Student: The target is a bacterial IclR-ED domain-containing protein, or possibly one domain of it, with this sequence: MKNIETLIDEGGDISIGPVAGLTCVAAATDGYNCLAMRVRRDGEKLNVLMKRLDKAIGLAWSDDVFTDEVNGPA

The starting antibody Fv is: VH: QVQLQQSGAELMKPGASVKISCKSTGYTITDAYTEWIKQRPGHGLEWIGEIYPANGFTNYNEKFKGKATFTADTSSNTAYMQLSSLTFEDSAVYYCARGPTEFPRGPLDYWGQGTSVTVSS VL: DIVMTQSPSSLSASLGGRVTITCKASQDVFKFVGWYQHRPGKGPRLLIHYASNLEPGIPSRFSGGGSGRDYSFNISNLEPEDIATYYCLQYLVGGTFGGGTKLEIK

Co-folded model of the target and the binder:
Amino acid sequence: MKNIETLIDEGGDISIGPVAGLTCVAAATDGYNCLAMRVRRDGEKLNVLMKRLDKAIGLAWSDDVFTDEVNGPA
Amino acid sequence: QVQLQQSGAELMKPGASVKISCKSTGYTITDAYTEWIKQRPGHGLEWIGEIYPANGFTNYNEKFKGKATFTADTSSNTAYMQLSSLTFEDSAVYYCARGPTEFPRGPLDYWGQGTSVTVSS
Amino acid sequence: DIVMTQSPSSLSASLGGRVTITCKASQDVFKFVGWYQHRPGKGPRLLIHYASNLEPGIPSRFSGGGSGRDYSFNISNLEPEDIATYYCLQYLVGGTFGGGTKLEIK
């Protein structure tokens, strides 16, 4: 959860909730750009979703790989 | 400086097809989404969809699937939208805009001047 | 589809005055809301992104806020160049514009 902690400390946001018929979506922003958007899988515990989000934030920062599971690949 | 320049006005008949161009300067279209927007006379703005020319990814508003088709020519730095099977309801001003440069979600920061399409018999 | 319900559809205000425009989303849009100014004969101009972030070069008399489903946009100290139609946009899922607000200055 290191990347989420850094994001929040630097003024970013985490949003979680239903989106467009999906029961649980987690999104990370740096207050300006969407870094990652992930969909909770069937039976997935919330802490596992948050770990997957944390990894996606890291990839956005280190490799310019941006995950959007809601709108499709970038 | 970023600029999007659209092709000129079109007068079309029902059933025809039209292709609108959007030539970008000040950035490379493979670095950003190109967004397409419709505005009918007396109506507001309506999002048609987007293309990411670097990999050809497209995302269409469901209402416009089968109506609009996006392409891009990276060598000329130009994006295109084709409208097929034109009807009177397709009469509108169409805009292109630059979407996010690296991110899948973001605002539309630079817009073209608009292209008027008039469909009349 | 996410619906953006924008209010009011038109308004009239005095120079130097203040106006408020609202957009209500049909679901939480995670603050992925932009505000646009559209003057006749020109392409739209982005004023605000991510609900409250003022774009570079936009005067501070423009402001925005909100979260969840409820978003607002304000212009203070109205000037003649503010005569335009204003739109919200949600960009969490595809894109959806509000119906627009035509601003007139009396």
């Amino acid at each position: 959860m290191k990347n989420i902690e850094t994001l929040i400390d630097e003024g970013g946001d985490i949003s979680i909730g239903p989106v467009a018929g999906l029961t649980c979506v987690a999104a990370a922003t740096d207050g300006y750009n969407c870094l990652a958007m992930r969909v909770r899988r069937d039976g997935e515990k919330l802490n596992v979703l948050m770990k997957r989000l944390d990894k996606a934030i890291g990839l956005a920062w280190s490799d310019d790989v941006f995950t959007d599971e809601v709108n499709g690949p970038a | 400086q970023v600029q999007l320049q659209q092709s000129g006005a079109e007068l079309m008949k029902p059933g025809a097809s039209v292709k609108i161009s959007c030539k970008s300067t000040g950035y490379t279209i493979t670095d950003a989404y190109t967004e397409w927007i419709k505005q009918r006379p007396g109506h507001g703005l309506e999002w048609i969809g987007e293309i990411y020319p670097a990999n050809g990814f497209t995302n269409y508003n469901e209402k416009f699937k089968g109506k609009a088709t996006f392409t891009a020519d990276t060598s000329s730095n130009t994006a295109y939208m084709q409208l097929s099977s034109l009807t009177f309801e397709d009469s509108a001003v169409y805009y292109c805009a630059r979407g996010p440069t690296e991110f899948p979600r973001g605002p539309l920061d630079y817009w073209g001047q608009g292209t008027s399409v008039t469909v009349s018999s | 589809d996410i619906v953006m319900t924008q209010s009011p559809s038109s308004l009239s205000a005095s120079l130097g005055g203040r106006v408020t425009i609202t957009c209500k989303a049909s679901q939480d849009v995670f603050k992925f809301v932009g505000w646009y100014q559209h003057r006749p004969g020109k392409g739209p101009r982005l004023l605000i992104h991510y609900a409250s972030n003022l774009e570079p070069g936009i005067p501070s008399r423009f402001s925005g806020g909100g979260s969840g489903r409820d978003y607002s946009f304000n212009i203070s100290n109205l000037e003649p160049e503010d005569i335009a139609t204003y739109y919200c946009l949600q960009y969490l899922v595809g894109g959806t514009f509000g119906g627009g607000t035509k601003l007139e200055i009396k």

Tutor: Every structure and outcome here is a computed prediction, and none has been tested in the laboratory.

Student: Numbering each chain sequentially, what does F30Y in VL do?

Tutor: It is predicted to be damaging. VL Phe30, in CDR-L1, lies against the target's Ser15, Ile16, Gly17, Val19 and Ala27. Tyrosine hydrogen bonds to the backbone of Pro18 but lets go of Ile16 and Ala27, and VL Gln27 loses its packing on Val19. The new bond apparently does not repay the lost fit. The starting design remains our reference, the best so far.

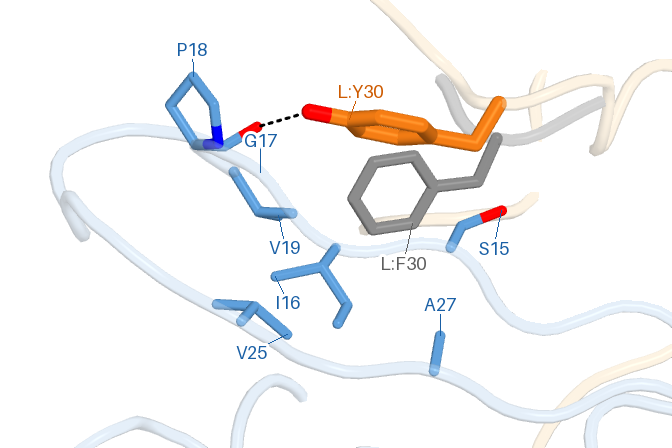
VL F30Y near the target's Ser15 to Val19 and Ala27, with the old side chain in gray, the new one in orange and target residues in blue. Here and below, any dashes link polar atoms that lie close in one sampled model; the text follows the consensus of the predictions, so the two can differ.

Student: What about N59L in VH?

Tutor: That swap is predicted to be tolerated, with no real change. VH Asn59, in CDR-H2, only grazes the target's Asn71, while leucine rests against it. A greasy side chain probably gains little from such a polar partner, and the reference keeps asparagine.

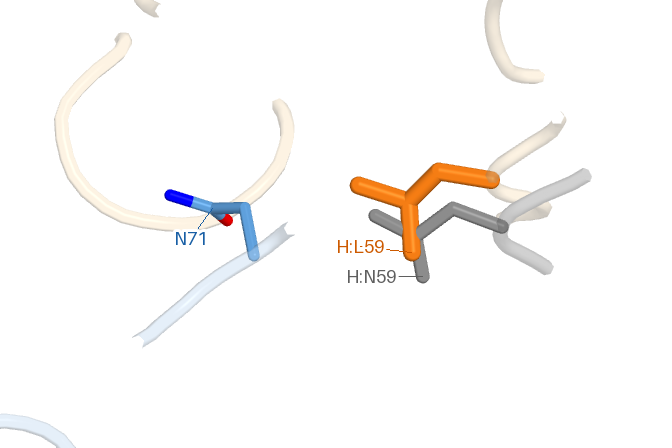
VH N59L beside the target's Asn71.

Student: And R105D in VH?

Tutor: By the model, this design is far less likely to bind. VH Arg105, in CDR-H3, packs against the target's Cys34, Met37 and Asn71. With aspartate, the antibody cannot be placed reliably, so there are no new contacts to interpret. Aspartate is much shorter and brings a negative charge to an acidic target, with Asp68 nearby, and either could be responsible. Arginine stays.

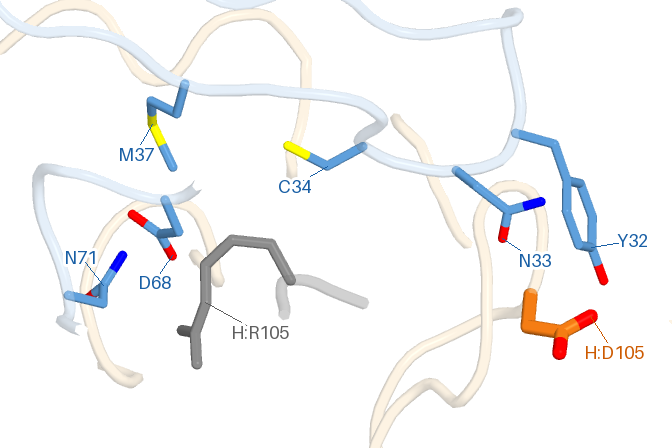
VH R105D laid onto the earlier design's pose, with the target's Cys34, Met37, Asp68 and Asn71.

Student: How does F30H in VL fare?

Tutor: It is predicted to be severely damaging, and it is dropped. Histidine hydrogen bonds to the target's Ser15 and the backbone of Pro18, but gives up phenylalanine's contacts with Ile16 and Ala27. Packing also disappears between VL Gln27 and Val19, VL Tyr50 and Asp13, and VH Glu102 and Phe66. A smaller, more polar ring seems a poor substitute here, even when it finds hydrogen bond partners.

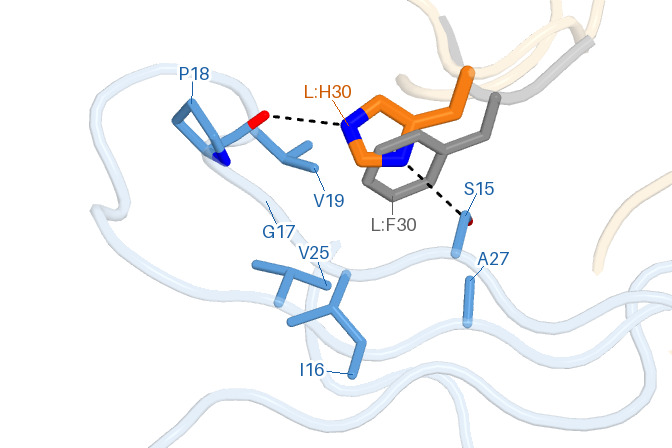
VL F30H with the target's Ser15, Gly17, Pro18 and Val19.

Student: What happens with F30N in VL?

Tutor: The antibody becomes much less likely to bind, by the model. No dependable arrangement of the complex emerges. Asparagine is short and polar, so it presumably cannot cover the stretch from the target's Ser15 to Ala27's side of the patch as phenylalanine does. The reference is unchanged.

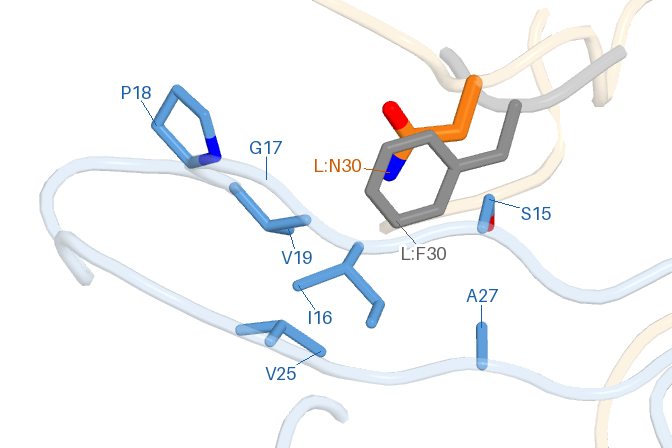
VL F30N shown with the target's Ser15 to Val19, Val25 and Ala27.

Student: And F30M in VL?

Tutor: This is predicted to be damaging, though less so than histidine or asparagine. Methionine holds on to the target's Ser15, Ile16 and Gly17 but misses Val19 and Ala27. Being nonpolar appears to help, yet a slim, flexible chain covers less than a flat ring. We keep phenylalanine.

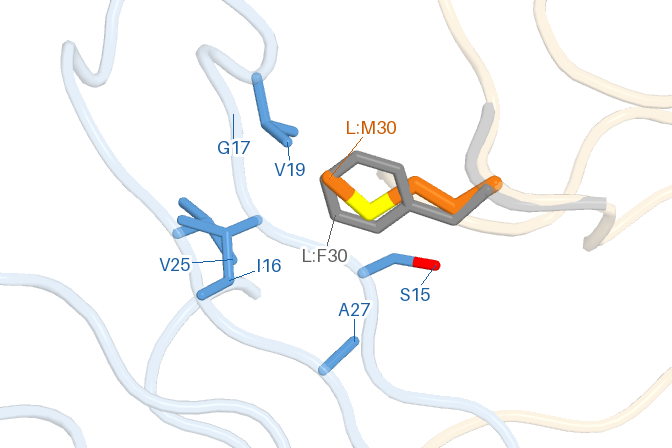
VL F30M near the target's Ser15, Ile16, Gly17, Val19 and Ala27.

Student: What does A54K in VH do?

Tutor: It makes the design more likely to bind, by the model, and this becomes the reference. Neither alanine nor lysine at this CDR-H2 position touches the target consistently. Elsewhere, VL Asn53 gains packing on the target's Tyr32, while VL Tyr50 loses its packing on Asp13. Those shifts do not explain the gain. Added positive charge may suit an acidic target from a distance, but that is a guess.

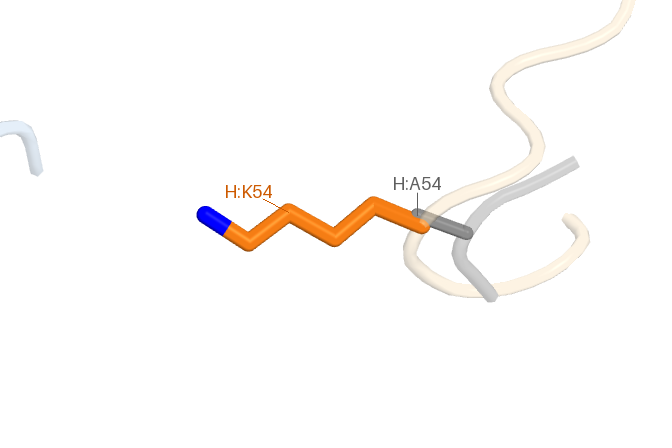
VH A54K, with no target residue close enough to be drawn.

Student: How about R105P in VH?

Tutor: The swap is predicted to be damaging, so arginine remains. Proline still packs on the target's Cys34 and Met37 but does not reach Asn71. VH Pro104 also parts from Phe66, and VL Asn53 from Tyr32. Proline costs less than aspartate did, which suggests that a neutral ring preserves some of the packing, while arginine's length, and perhaps its charge, adds more.

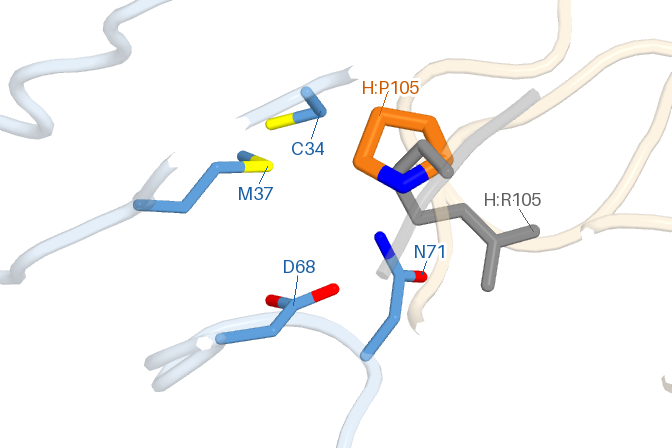
VH R105P with the target's Cys34, Met37, Asp68 and Asn71.

Student: What comes of F30Q in VL?

Tutor: By the model, it leaves the antibody far less likely to bind, and it is not kept. As with asparagine, the position of the antibody on the target becomes uncertain. Glutamine is about as long as methionine, so its poorer showing points to the polar amide as a mismatch for the surface around the target's Ile16, Val19 and Ala27.

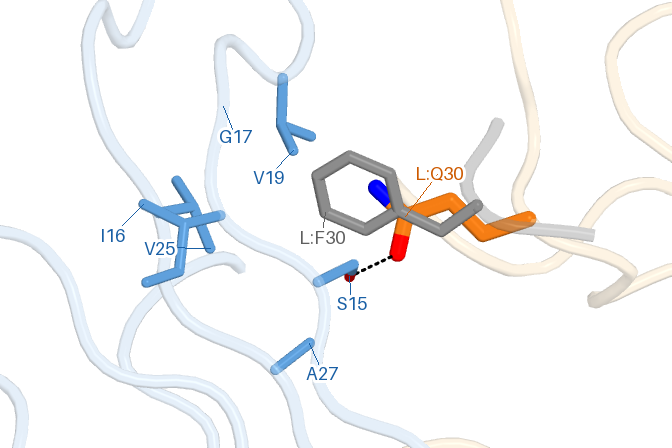
VL F30Q shown with the target's Ser15, Ile16, Gly17, Val19 and Ala27.

Student: And D109A in VH?

Tutor: That is predicted to be advantageous, and it joins A54K in the reference. VH Asp109, in CDR-H3, has no stable contact with the target, and alanine only brushes the target's Tyr32. The larger changes are indirect. VH Pro107 now packs on Tyr32, VH Tyr52 meets Phe66, and the framework residue VL His49 hydrogen bonds to the backbone of Gly31. Meanwhile VH Phe103 leaves Phe66 and VL Asn53 comes off Tyr32. The loop may settle differently, or shedding a negative charge may help, and this swap cannot separate the two.

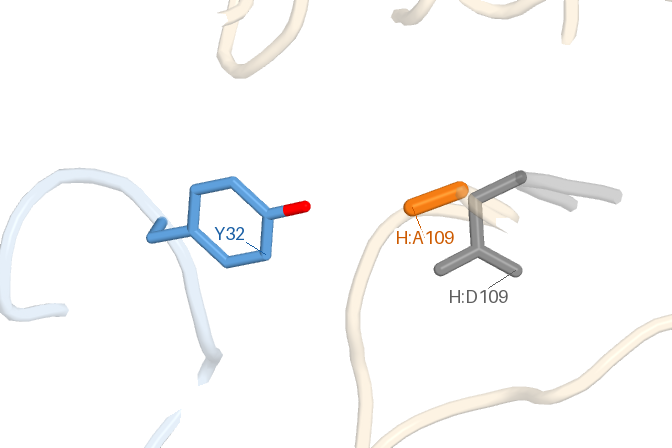
VH D109A beside the target's Tyr32.

Student: What about F32G in VL?

Tutor: It is predicted to be highly damaging. VL Phe32, in CDR-L1, presses on the target's Thr29 and Cys34, and glycine, having no side chain, keeps no lasting contact. VL Tyr50 picks up a hydrogen bond to Thr29, but that seems small compensation for the gap and a possibly floppier loop. The ring stays.

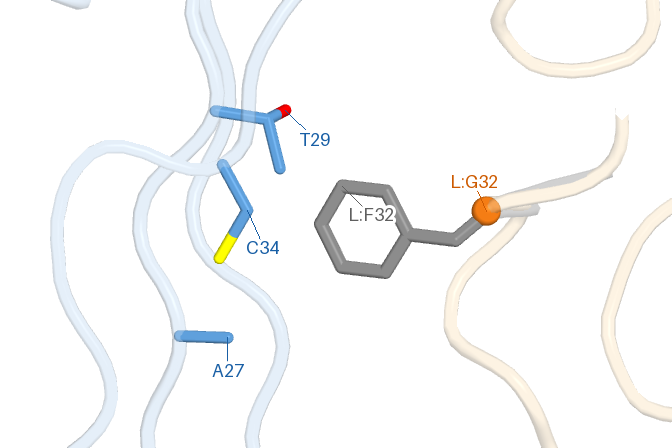
VL F32G with the target's Ala27, Thr29 and Cys34.

Student: How does Y50V in VL turn out?

Tutor: This design is much less likely to bind, by the model, and is set aside. VL Tyr50, in CDR-L2, hydrogen bonds to the target's Asp13 and packs on Asp13, Thr29 and Gly31. Valine touches Gly31 and Tyr32 but falls short of Asp13 and Thr29. At the target's Phe66, VH Phe103 takes over from VH Tyr52. The site appears to need tyrosine's reach, though ring and hydroxyl go together here, so neither can be singled out.

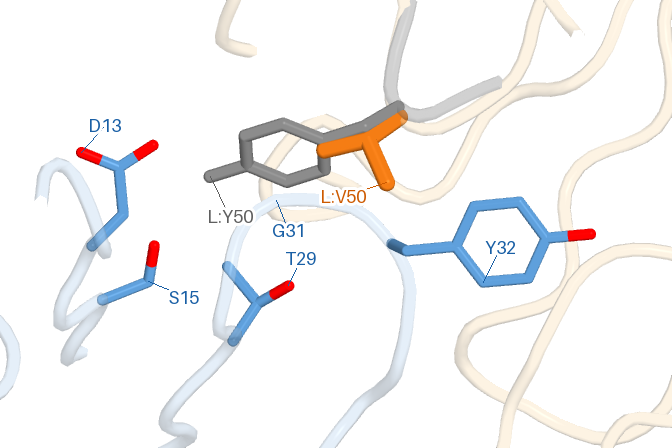
VL Y50V among the target's Asp13, Thr29, Gly31 and Tyr32.

Student: What does E102K in VH do?

Tutor: It is predicted to be advantageous and is carried into the reference. VH Glu102, in CDR-H3, makes only a glancing contact with the target's Ala60, and in the starting design it sat close to the like charge of Asp64. Lysine lays its chain against Phe66. No salt bridge appears, so the likely benefits are that packing and a friendlier charge near Asp63 and Asp64.

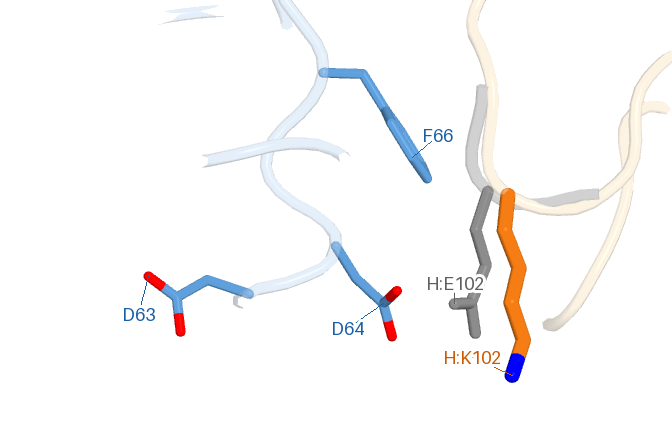
VH E102K with the target's Asp63, Asp64 and Phe66.

Student: And G94K in VL?

Tutor: The design is about as likely to bind as the reference, by the model, so glycine stays. This CDR-L3 position hydrogen bonds to the target's Asn71 through its backbone, which lysine does equally well. The new side chain adds no contact, and evidently positive charge does not help everywhere.

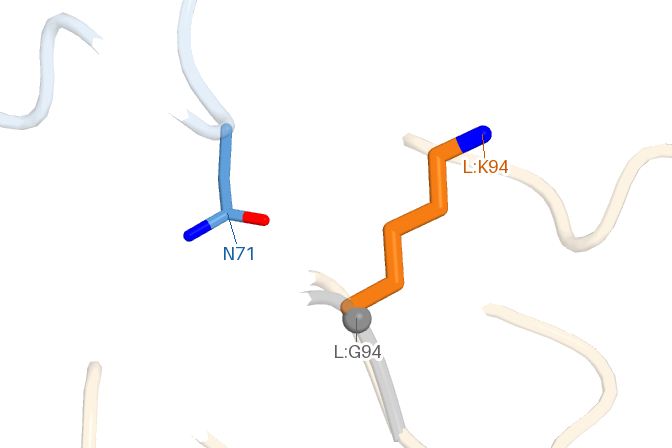
VL G94K beside the target's Asn71.

Student: What does F30Q in VL do in the current reference?

Tutor: It is again predicted to be severely damaging, and phenylalanine stays. This time the contacts can be read: glutamine packs only on the target's Ser15, abandoning Ile16, Gly17, Val19 and Ala27. VL Lys31 regains a salt bridge to Asp13 that the starting design had, but neither this nor the VH swaps make up for the missing ring.

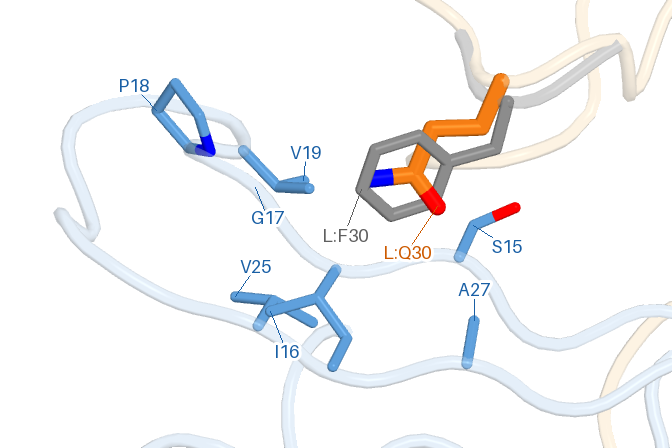
VL F30Q with the target's Ser15 to Val19, Val25 and Ala27.

Student: Which design is best overall?

Tutor: The one with A54K, D109A and E102K in VH and an unchanged VL. By the model, it is far more likely to bind than the starting design, and its interface is predicted with confidence. Its sequence is: VH: QVQLQQSGAELMKPGASVKISCKSTGYTITDAYTEWIKQRPGHGLEWIGEIYPKNGFTNYNEKFKGKATFTADTSSNTAYMQLSSLTFEDSAVYYCARGPTKFPRGPLAYWGQGTSVTVSS VL: DIVMTQSPSSLSASLGGRVTITCKASQDVFKFVGWYQHRPGKGPRLLIHYASNLEPGIPSRFSGGGSGRDYSFNISNLEPEDIATYYCLQYLVGGTFGGGTKLEIK

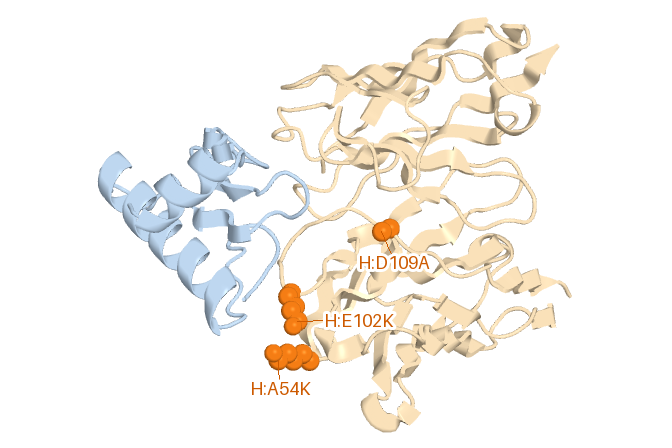
The whole final complex, with the target in pale blue, the binder in pale orange and the side chains that differ from the start as orange spheres.

Student: So what does this target want from a binder?

Tutor: The predictions favor aromatic side chains in VL against the target's strands. Position 30 does best with phenylalanine spanning Ser15, Ile16, Gly17, Val19 and Ala27. VL Phe32 covers Ala27, Thr29 and Cys34, and VL Tyr50 combines packing with a hydrogen bond to Asp13. In VH, the long side chain of Arg105 is preferred across Cys34, Met37 and Asn71, and lysine at 102 beside Phe66. VH Phe103, VH Pro104 and VL Leu92 also pack at the interface, though no swap tests them.

Each predicted gain makes VH less negative or more positive, which plausibly suits an acidic target, although the lysine at VL 94 brings nothing. That position and VH 59 tolerate the swaps tried. The predictions weigh against acidic residues at VH 102, 105 and 109, against shrinking VL Phe32, VL Tyr50 or VH Arg105, and against trading the nonpolar fit of VL Phe30 for hydrogen bonds.